# Swap by swap on a DUF952 minibinder: side chains at the interface

The target is a DUF952 domain-containing protein from Pseudomonadota, and the binder is an 84-residue minibinder.

Target sequence: MDSRIKYIYKILSLSEWNEAITTNRIITELDKKDGFIHLSTAKQLSATLALYFSNDQEVMLLRILSKSLKDNLIYEAPDSQKRSGKFPHFYGKLKKSHVEKTWLLKRSAFEVPNNILLEAEAE

Starting binder sequence: NNDSTLYLGEGESSIEMIIKIDLFIEKNYPYLQSKEAKEYIIELYEAVIQLDDPDLSEKERKKLAKKARKLIKKLQKLIKEAKQ

The two are predicted to dock like this:
Amino acid sequence: MDSRIKYIYKILSLSEWNEAITTNRIITELDKKDGFIHLSTAKQLSATLALYFSNDQEVMLLRILSKSLKDNLIYEAPDSQKRSGKFPHFYGKLKKSHVEKTWLLKRSAFEVPNNILLEAEAE
Amino acid sequence: NNDSTLYLGEGESSIEMIIKIDLFIEKNYPYLQSKEAKEYIIELYEAVIQLDDPDLSEKERKKLAKKARKLIKKLQKLIKEAKQ
């Protein structure tokens, strides 16, 4: 399985990030509906941004060490017909303490930092 | 001009391709705002990600690569039209 992936990622709108800071819970309305935290691998980030954040002017990109989520991190097929492959789903409570690094991405185009993609290639 | 040109070479990893697509989209973002353009962008990333599947046959891999190149041509056409 993909448990060898060192880093996984969460993308939040700024309003979702501000709420997460206040509550110390990193969770979206879709996560609440589905009963798990939707996460992405580095390779999945660009498509996720294009599909779900095309109208956002700024987003927060959160990096998480996959080892910190251990047995509650499961790679599963998406419910969406527009996505393929398996996505990391976390069946637990994601908190600010799990976040190893953040980036603020601004609209002209969402450009995933190249080091994220290059590190994923080395895995 | 060269800003609207994107080539995906044979033997490139999915990561190399994603980096190129990211740069192409960034440079052309003002011209890619239609629903049609956004749908092609999603399909392009997904096709490139699927090329990493180690279980792909050679025939399936060639079909995905061809699909990706056709999507790029569609995006280039939309960019050219939007610049007019």

Every effect on binding described here comes from a computed interface score, not an experiment, and the structures are modelled too.

## Helix 1 beside Lys43, Leu117 and Glu121

The first candidate carries S14D, I15Q, I19L and Y29Q, all on the binder's helix 1. Binding of the binder after these swaps is predicted to be far worse than that of the parent sequence, here the starting design, which stays in place. In the parent, Ile15 lies against the target's Lys43, Leu117 and Glu121, Ile19 covers Leu117 and Leu118, and Tyr29 hydrogen-bonds to Arg107 and to the backbone of Ser54. The model can't place the mutant reliably, so there are no new contacts to compare. Polar Gln15 probably suits the greasy Leu117 surface less well than isoleucine, but four swaps came together and none can be singled out.

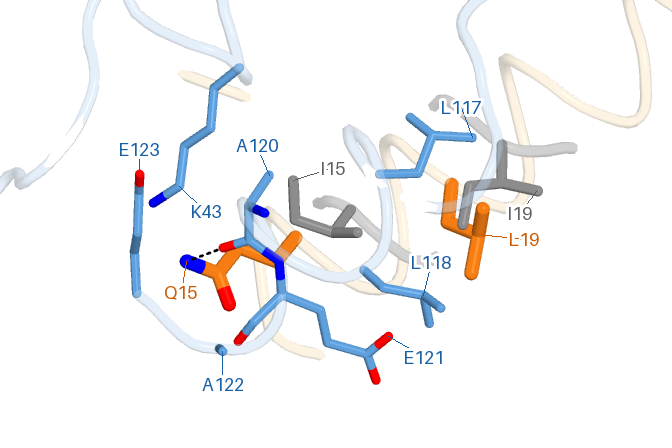
Close-up of I15Q and I19L near the target's Lys43, Leu117, Leu118 and Glu121, with the old side chains in gray, the new ones in orange and the target's residues in blue. The close-ups each come from a single predicted structure, whose polar contacts are dashed; the text follows the consensus of the predictions, so the two can differ.

The second candidate combines I15D on helix 1 with I42L and V48I on helix 2. Within the binder, this set of changes sharply decreases its predicted affinity for the target, and the parent sequence is kept. Ile42 starts out packed on the target's Ala50 and Leu51, while Val48 has no steady contact with the target. The mutant's placement is again too uncertain to read. A charged Asp15 close to Leu117 and the acidic Glu121 is a plausible problem, though the other two swaps may contribute.

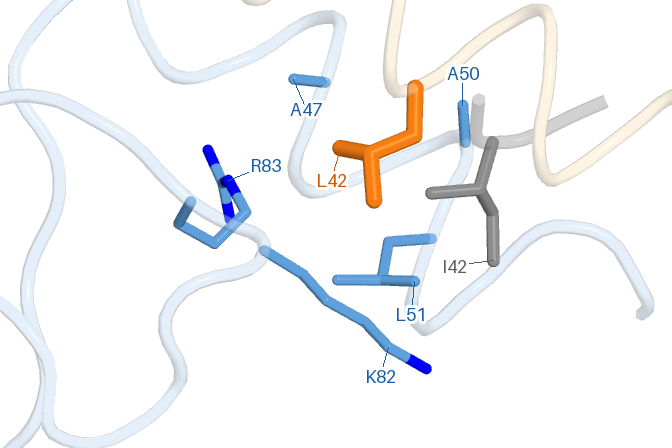
Close-up of I42L on the binder's helix 2, with the target's Ala47, Ala50 and Leu51 among the residues drawn.

Next come I15S, D22N, F24W and I25L, all on helix 1. Mutant: I15S/D22N/F24W/I25L; predicted classification: affinity-reducing, a plain drop rather than a drastic one. The parent sequence stays. Before the swaps, Asp22 hydrogen-bonds to the target's Ser46, Ile25 only grazes Ala109, and Phe24 has no lasting contact with the target. No dependable pose comes out for the mutant. Ser15 is small and polar where isoleucine filled space against Leu117, which may explain part of the loss, but the group can't be separated.

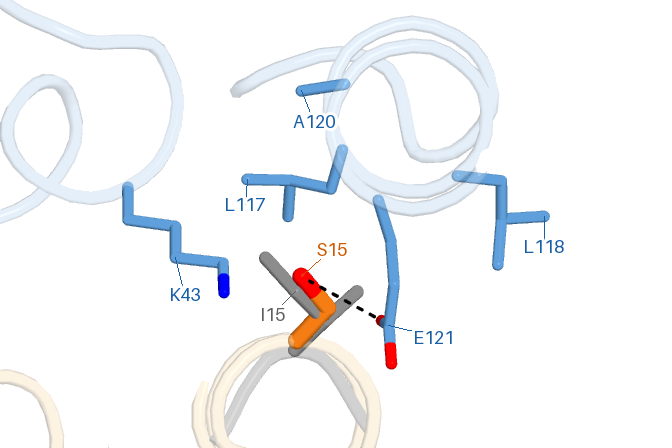
Close-up of I15S on helix 1, with the target's Lys43, Leu117, Leu118 and Glu121 drawn.

The fourth candidate has S14M on helix 1 and K38Q, I42L and D52N on helix 2. My guess, going by the model, is that this combination strongly weakens binding, so the parent sequence is unchanged. Asp52 forms a salt bridge with the target's Lys43 in the parent. Lys38 makes only slight contact with Ser54 and Asn55, and Ser14 only slight contact with Lys43. The mutant's interface isn't modelled with confidence. Asn52 carries no charge and can't keep that salt bridge, a likely but unproven contributor among four swaps.

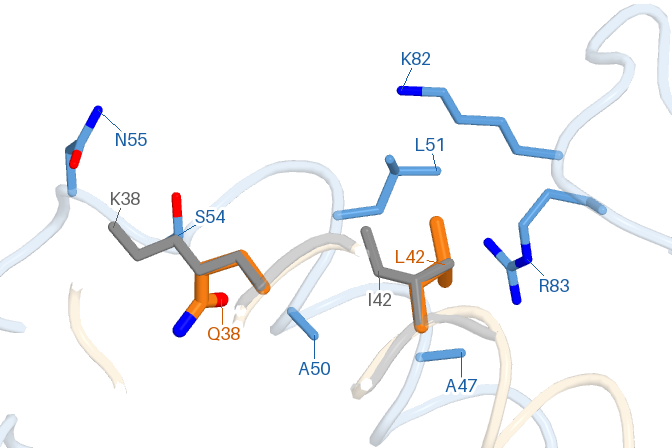
Close-up of I42L and K38Q, with the variant laid onto the earlier design's pose, near the target's Ala50, Leu51, Ser54 and Asn55.

## Helix 2 from Ser54 to Arg83

Now a single swap, Q50E, on helix 2. Binding of the binder after Q50E is predicted to be about on par with that of the parent sequence, which is kept. Gln50 rests on the target's Ser84, and Glu50 has no steady contact there. Elsewhere, the binder's Glu16 is no longer close to the target's like-charged Glu121. The lost packing involves only one small serine, so it may simply matter little in this background.

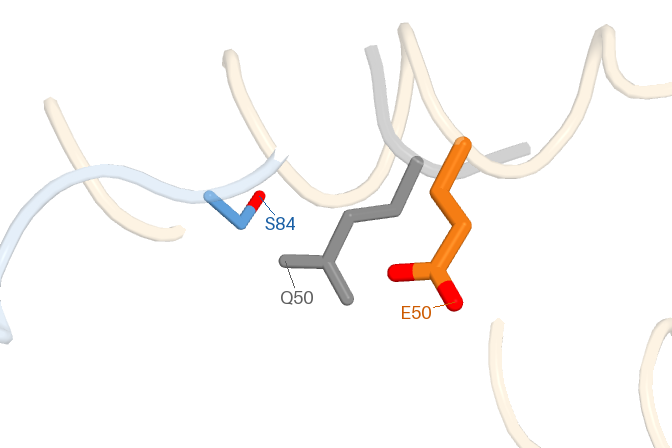
Close-up of Q50E on helix 2 beside the target's Ser84.

The sixth candidate brings I15V, I19M and D22N on helix 1 together with E46F on helix 2. Within the binder, these changes greatly increase its predicted affinity for the target, and all four swaps go forward as the new parent sequence. Glu46 had a salt bridge with the target's Arg83 and hydrogen bonds to Ser84, including one to its backbone. Phe46 gives those up and packs on Ala47, Leu51 and Phe87 instead. Val15 keeps all of Ile15's contacts, Met19 adds Asn114, and Asn22 retains the hydrogen bond to Ser46. Ile49 also gains packing on Gln44. An aromatic ring probably suits the Leu51 and Phe87 surface better than a carboxylate does, but the gain belongs to the set.

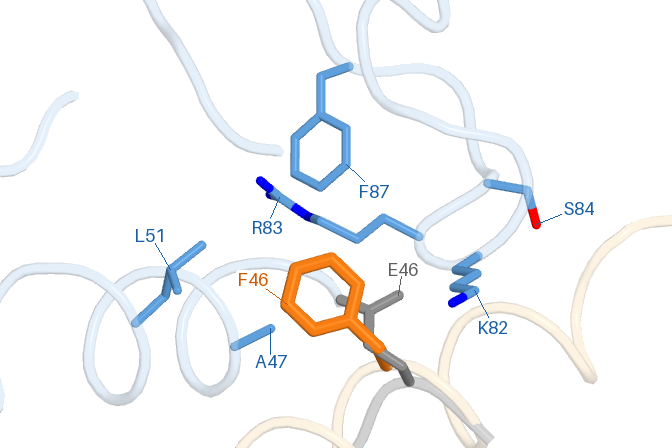
Close-up of E46F on helix 2 with the target's Ala47, Leu51, Arg83, Ser84 and Phe87.

K38E is tested alone, near the start of helix 2. Mutant: K38E; predicted classification: strongly affinity-reducing. The parent sequence stays as it was. Lys38 has only light contact with the target's Ser54 and Asn55, whereas Glu38 gains a hydrogen bond to Ser54. On contacts alone the swap looks harmless or even helpful, so they don't explain the result. What clearly changes is the sign of the charge, and that may be what the prediction responds to.

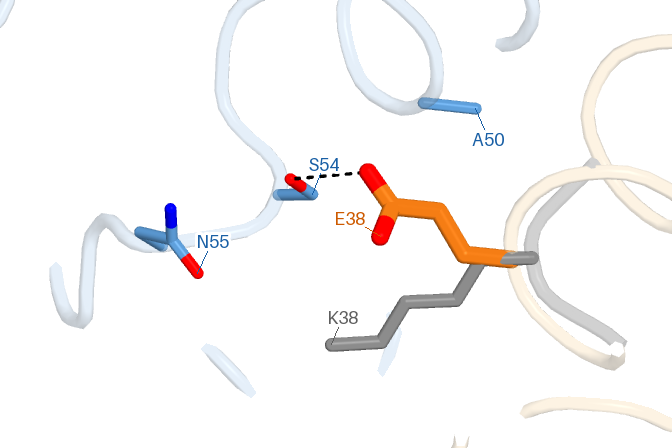
Close-up of K38E on helix 2 near the target's Ala50, Ser54 and Asn55.

## Helix 1 from Val15 to Ala109

E26A is another lone swap, further along helix 1. My guess, from the model, is that E26A strengthens binding, by a plain margin, and Ala26 is carried into the parent sequence. Glu26 packs on the target's Ala109; Ala26 only brushes Ala109 and Glu111. The binder therefore makes less contact here, yet is predicted to bind better. In the starting design, Glu26 also sat close to the like-charged Glu111, so removing a negative charge may relieve some repulsion.

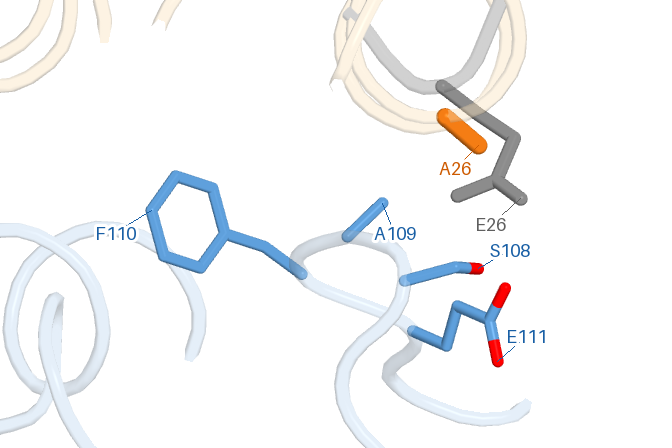
Close-up of E26A on helix 1 near the target's Ser108, Ala109, Phe110 and Glu111.

The next candidate has V15I, E16L and I25V on helix 1, plus E60I on helix 3. Binding of the binder after these swaps is predicted to be far worse than that of the parent sequence, which remains. Ile15 holds the same target residues as Val15. Leu16 removes Glu16's like-charge proximity to Glu121 but finds no steady contact of its own. Val25 loses Ile25's packing on Phe110, and position 60 touches nothing on the target either way. Gln50 gains a hydrogen bond to Ser84, while Ser13 loses its hydrogen bond to Glu121, Ile18 its packing on Leu117 and Phe46 its packing on Leu51. The shorter Val25 may reach Phe110 less well, but that is only one of several losses.

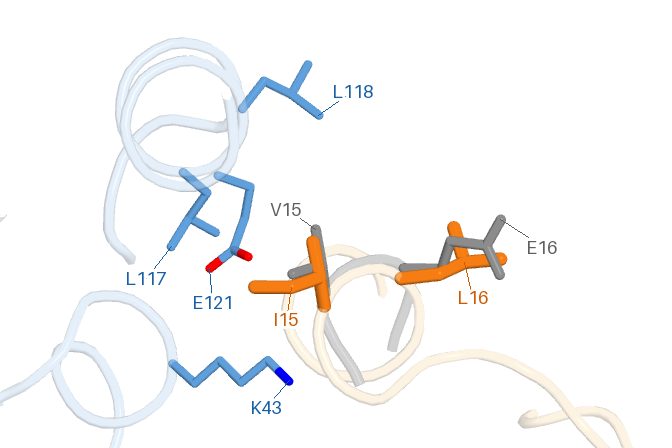
Close-up of V15I and E16L on helix 1 with the target's Lys43, Leu117, Leu118 and Glu121.

## Helix 2 over Ala47, Ala50 and Phe110

This candidate joins I18V on helix 1, I42P and Y45L on helix 2, and L56Y in the following loop. Within the binder, the combined change sharply decreases its predicted affinity for the target, and the parent sequence is kept. Tyr45 packs on the target's Ser46, Ala47, Ala50 and Phe110; Leu45 keeps only the first two. Val18 merely grazes Ser46 and Leu117, where Ile18 packed on Lys43 and Leu117. Pro42 still covers Ala50 and Leu51, but proline fits poorly inside a helix and may disturb it. Ser14 and Ile49 each gain a contact with Lys43, Phe46 loses Ser84, and position 56 has no steady contact before or after.

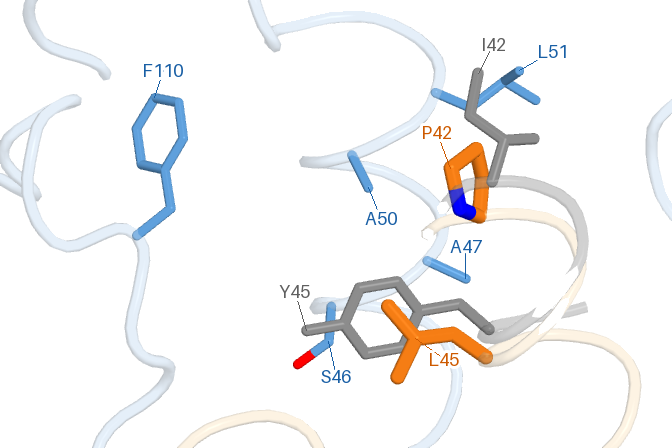
Close-up of Y45L and I42P on helix 2 with the target's Ser46, Ala47, Ala50, Leu51 and Phe110.

Y29K on helix 1 is paired with Y45Q and F46E on helix 2. Mutant: Y29K/Y45Q/F46E; predicted classification: strongly affinity-reducing. The parent sequence stands. There, Tyr29 packs on the target's Ser108, Tyr45 on the Ala47 and Ala50 surface, and Phe46 on Ala47, Leu51, Gln81, Ser84 and Phe87. No pose of the mutant is firm enough to interpret. Three aromatic side chains give way to polar or charged ones, which likely costs nonpolar packing, though the shares can't be divided.

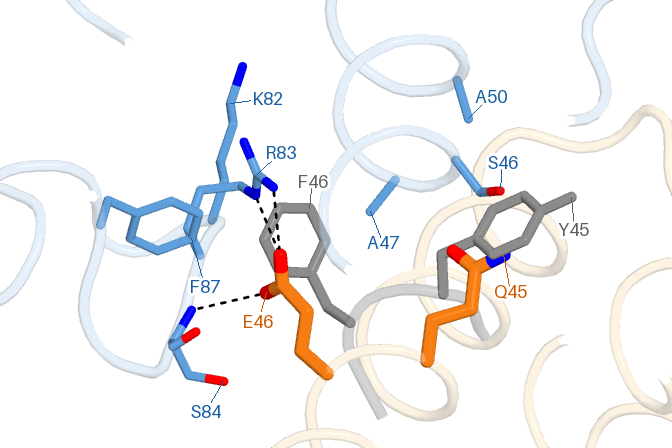
Close-up of F46E and Y45Q on helix 2 with the target's Ala47, Ala50, Arg83, Ser84 and Phe87.

Here the swaps are S14K on helix 1, I42V on helix 2, D53N in the loop after it and E60K on helix 3. My guess, from the prediction, is that together they weaken binding severely, and the parent sequence doesn't change. Ser14 lightly touches the target's Lys43, Ile42 packs on Ala50 and Leu51, and Asp53 and Glu60 have no steady contacts. The mutant's arrangement on the target is unclear. Lys14 would bring a positive charge towards Lys43, a possible source of repulsion, but this group doesn't isolate it.

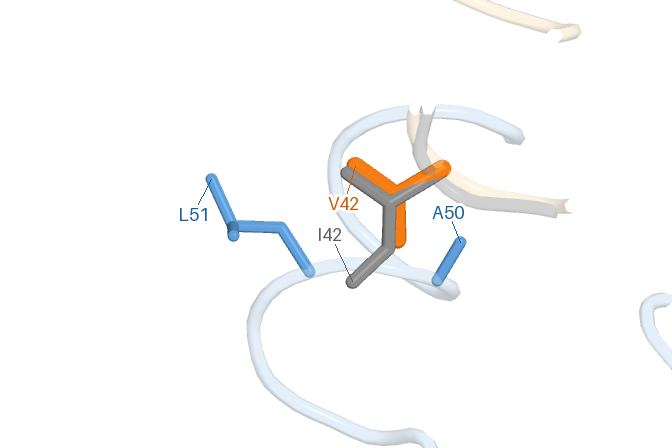
Close-up of I42V, with the variant laid onto the earlier design's pose, beside the target's Ala50 and Leu51.

The next three swaps are S13D in the loop before helix 1, Y45S on helix 2 and D53V in the loop after it. Binding of the binder after these swaps is predicted to be far worse than that of the parent sequence, which is retained. Ser13 hydrogen-bonds to the target's Glu121, and Asp13 does not. Ser45 reaches only Ala47, while Val53 grazes Arg83 and Gly85. Ile49 gains Ala47, but Val15 loses Lys43 and Phe46 loses Phe87; Glu16 also moves away from Glu121. Serine is much smaller than tyrosine and probably leaves part of the surface uncovered.

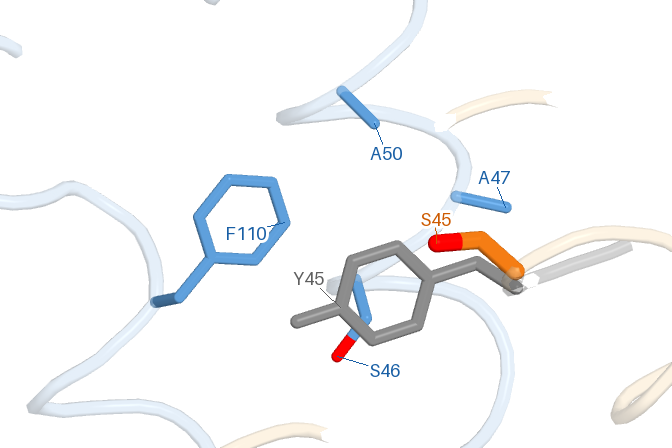
Close-up of Y45S on helix 2 with the target's Ser46, Ala47, Ala50 and Phe110.

## Both helices around Lys43

This candidate has S14D, I18V and Y29L on helix 1 and I41Y on helix 2. Within the binder, these changes sharply decrease its predicted affinity for the target, so the parent sequence is kept. Asp14 gains a salt bridge with the target's Lys43 but also sits near the like-charged Glu121. Val18 drops to slight contact with Ser46 and Leu117. Leu29 trades Ser108 for Phe110, and Tyr41 packs on Ala50 and Phe110, which Ile41 barely met. Gln50 gains a hydrogen bond to Ser84, while Tyr45 loses Ala50 and Phe46 loses Leu51 and Ser84. The new contacts apparently don't make up for that lost aromatic packing.

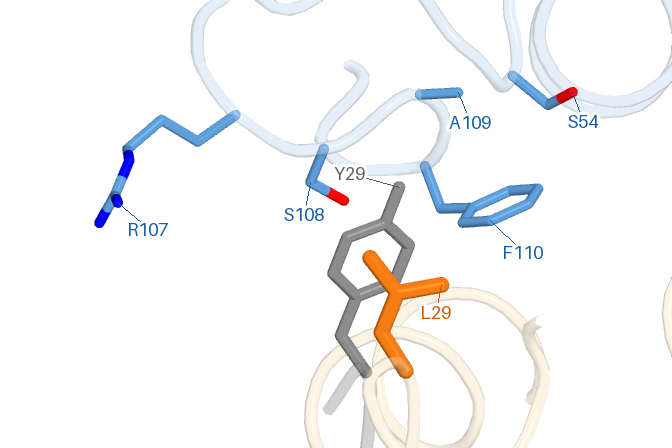
Close-up of Y29L on helix 1 with the target's Ser54, Arg107, Ser108 and Phe110.

E16S, N22Y and Y29W on helix 1 arrive with E60D on helix 3. Mutant: E16S/N22Y/Y29W/E60D; predicted classification: strongly affinity-reducing. The parent sequence remains. Tyr22 loses Asn22's hydrogen bond to the target's Ser46, packs on Lys43 and Ser46, and hydrogen-bonds to the backbone of Lys43 and Ala47. Trp29 moves from Ser108 to Phe110, Ser16 has no steady contact, and position 60 stays clear of the target. The whole pose shifts: Ile49 and Asp52 pick up contacts, but Ser13 loses its hydrogen bond to Glu121 and Val15 its packing on Leu117 and Glu121. The bulk of Tyr22 may help push the binder out of place.

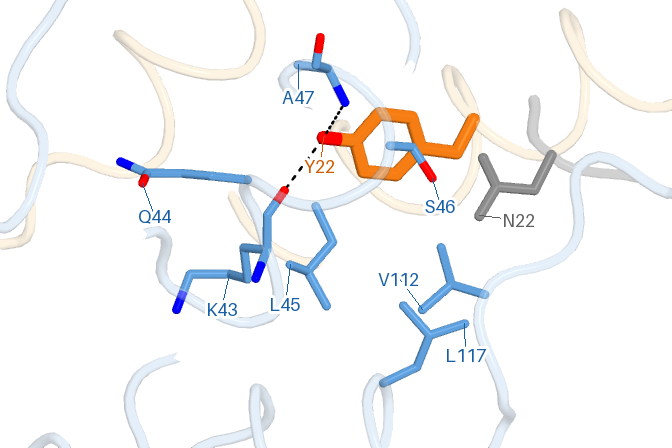
Close-up of N22Y on helix 1 with the target's Lys43, Ser46, Ala47 and Leu117.

M17K on helix 1 comes with I42V and I49L on helix 2. My guess, following the model, is that the trio strengthens binding, by a plain margin, and all three swaps enter the parent sequence. Val42 keeps Ile42's packing on the target's Ala50 and Leu51. Leu49 packs on Lys43 as well as Gln44, and position 17 has no steady target contact before or after. Tyr29 leaves Ser108 to pack on and hydrogen-bond to Arg107, and Glu16 is no longer close to Glu121. The added contacts at Lys43 and Arg107 fit the gain, but no single swap can claim it.

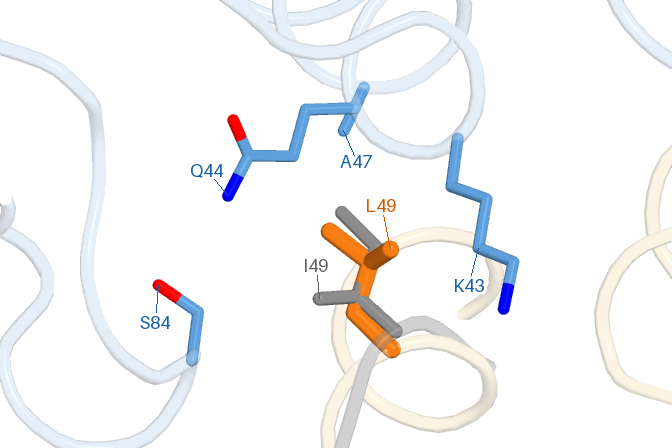
Close-up of I49L on helix 2 with the target's Lys43, Gln44, Ala47 and Ser84.

S14E, V15P and A26L all fall on helix 1. Binding of the binder after these swaps is predicted to be far worse than that of the parent sequence, which holds its place. Val15 packs on the target's Lys43, Leu117 and Glu121, Ser14 just reaches Lys43, and Ala26 makes no steady contact. The mutant can't be placed with confidence. Proline tends to disrupt a helix, so Pro15 is a reasonable suspect, though not an isolated one.

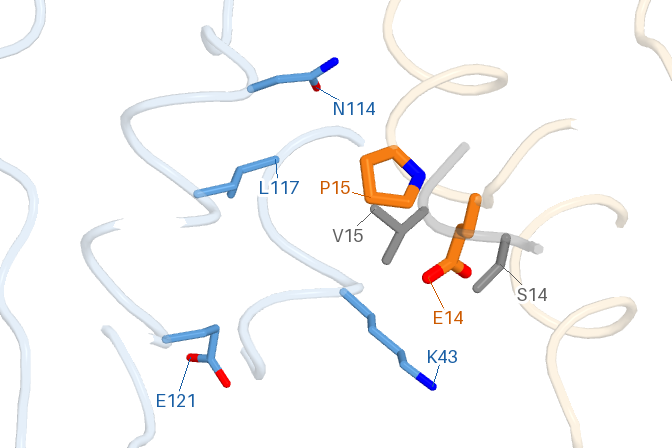
Close-up of V15P and S14E on helix 1 with the target's Lys43, Asn114, Leu117 and Glu121.

The last candidate combines A26L on helix 1 with F46L and Q50V on helix 2. Within the binder, this trio sharply decreases its predicted affinity for the target, and the parent sequence stands. Leu46 only grazes the target's Ala47 and Ser84, where Phe46 covered Ala47, Leu51, Gln81, Ser84 and Phe87. Val50 still packs on Ser84 but loses Gln50's packing on Arg83 and hydrogen bond to that residue's backbone. Leu26 lightly touches Ser108 and Glu111. Leucine is smaller than phenylalanine and lacks its ring, which probably accounts for some of the lost coverage.

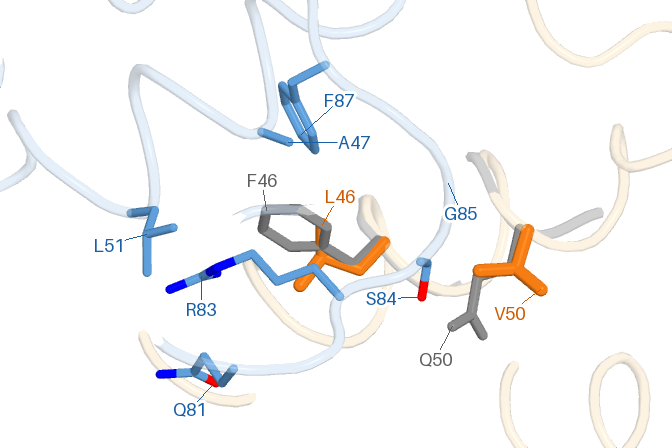
Close-up of F46L and Q50V on helix 2 with the target's Leu51, Gln81, Arg83, Ser84 and Phe87.

The overall best is therefore the parent sequence that took in M17K, I42V and I49L, on top of I15V, I19M, D22N, E46F and E26A. It is predicted to bind far better than the starting design.

Final binder sequence: NNDSTLYLGEGESSVEKIMKINLFIAKNYPYLQSKEAKEYIVELYFAVLQLDDPDLSEKERKKLAKKARKLIKKLQKLIKEAKQ

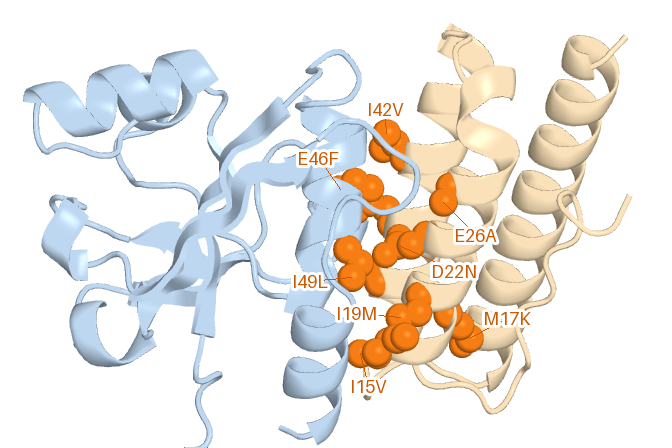
The whole final complex, with the target in pale blue, the binder in pale orange and the side chains that differ from the start shown as orange spheres.

## What this target wants from a binder

The predictions favor a nonpolar helix 2 face. Phe46 covers the target's Ala47, Leu51 and Phe87, and both Glu46 and Leu46 appear in much weaker candidates when they replace it. Tyr45 belongs beside it: leucine, glutamine and serine there all come in losing groups. At position 42, isoleucine and valine both cover Ala50 and Leu51. Valine appears in one losing and one winning group, so its own effect is open. Leu49 adds packing near Lys43.

On helix 1, position 15 favors valine or isoleucine against Leu117, with Ile18 and Met19 alongside. Polar residues or proline at 15 occur only in weaker candidates, always with other swaps. Asn22 suits Ser46, while a bulky tyrosine there coincides with a shifted pose. Tyr29 reaches Arg107, and none of its four replacements appears in an improved candidate.

Charge needs care. Lys38 should stay positive, since K38E alone is predicted to be very costly. Ala26 is favored over Glu26, also from a lone swap, while Leu26 appears only in losing groups. Asp52 pairs with Lys43, and Ser13 hydrogen-bonds to Glu121, so both look worth keeping. Gln50 tolerates glutamate in the starting background, but that swap is untested beside Phe46.

Finally, a new contact is not a gain by itself: Glu38, Asp14 and Tyr22 each form one in candidates predicted to be far weaker.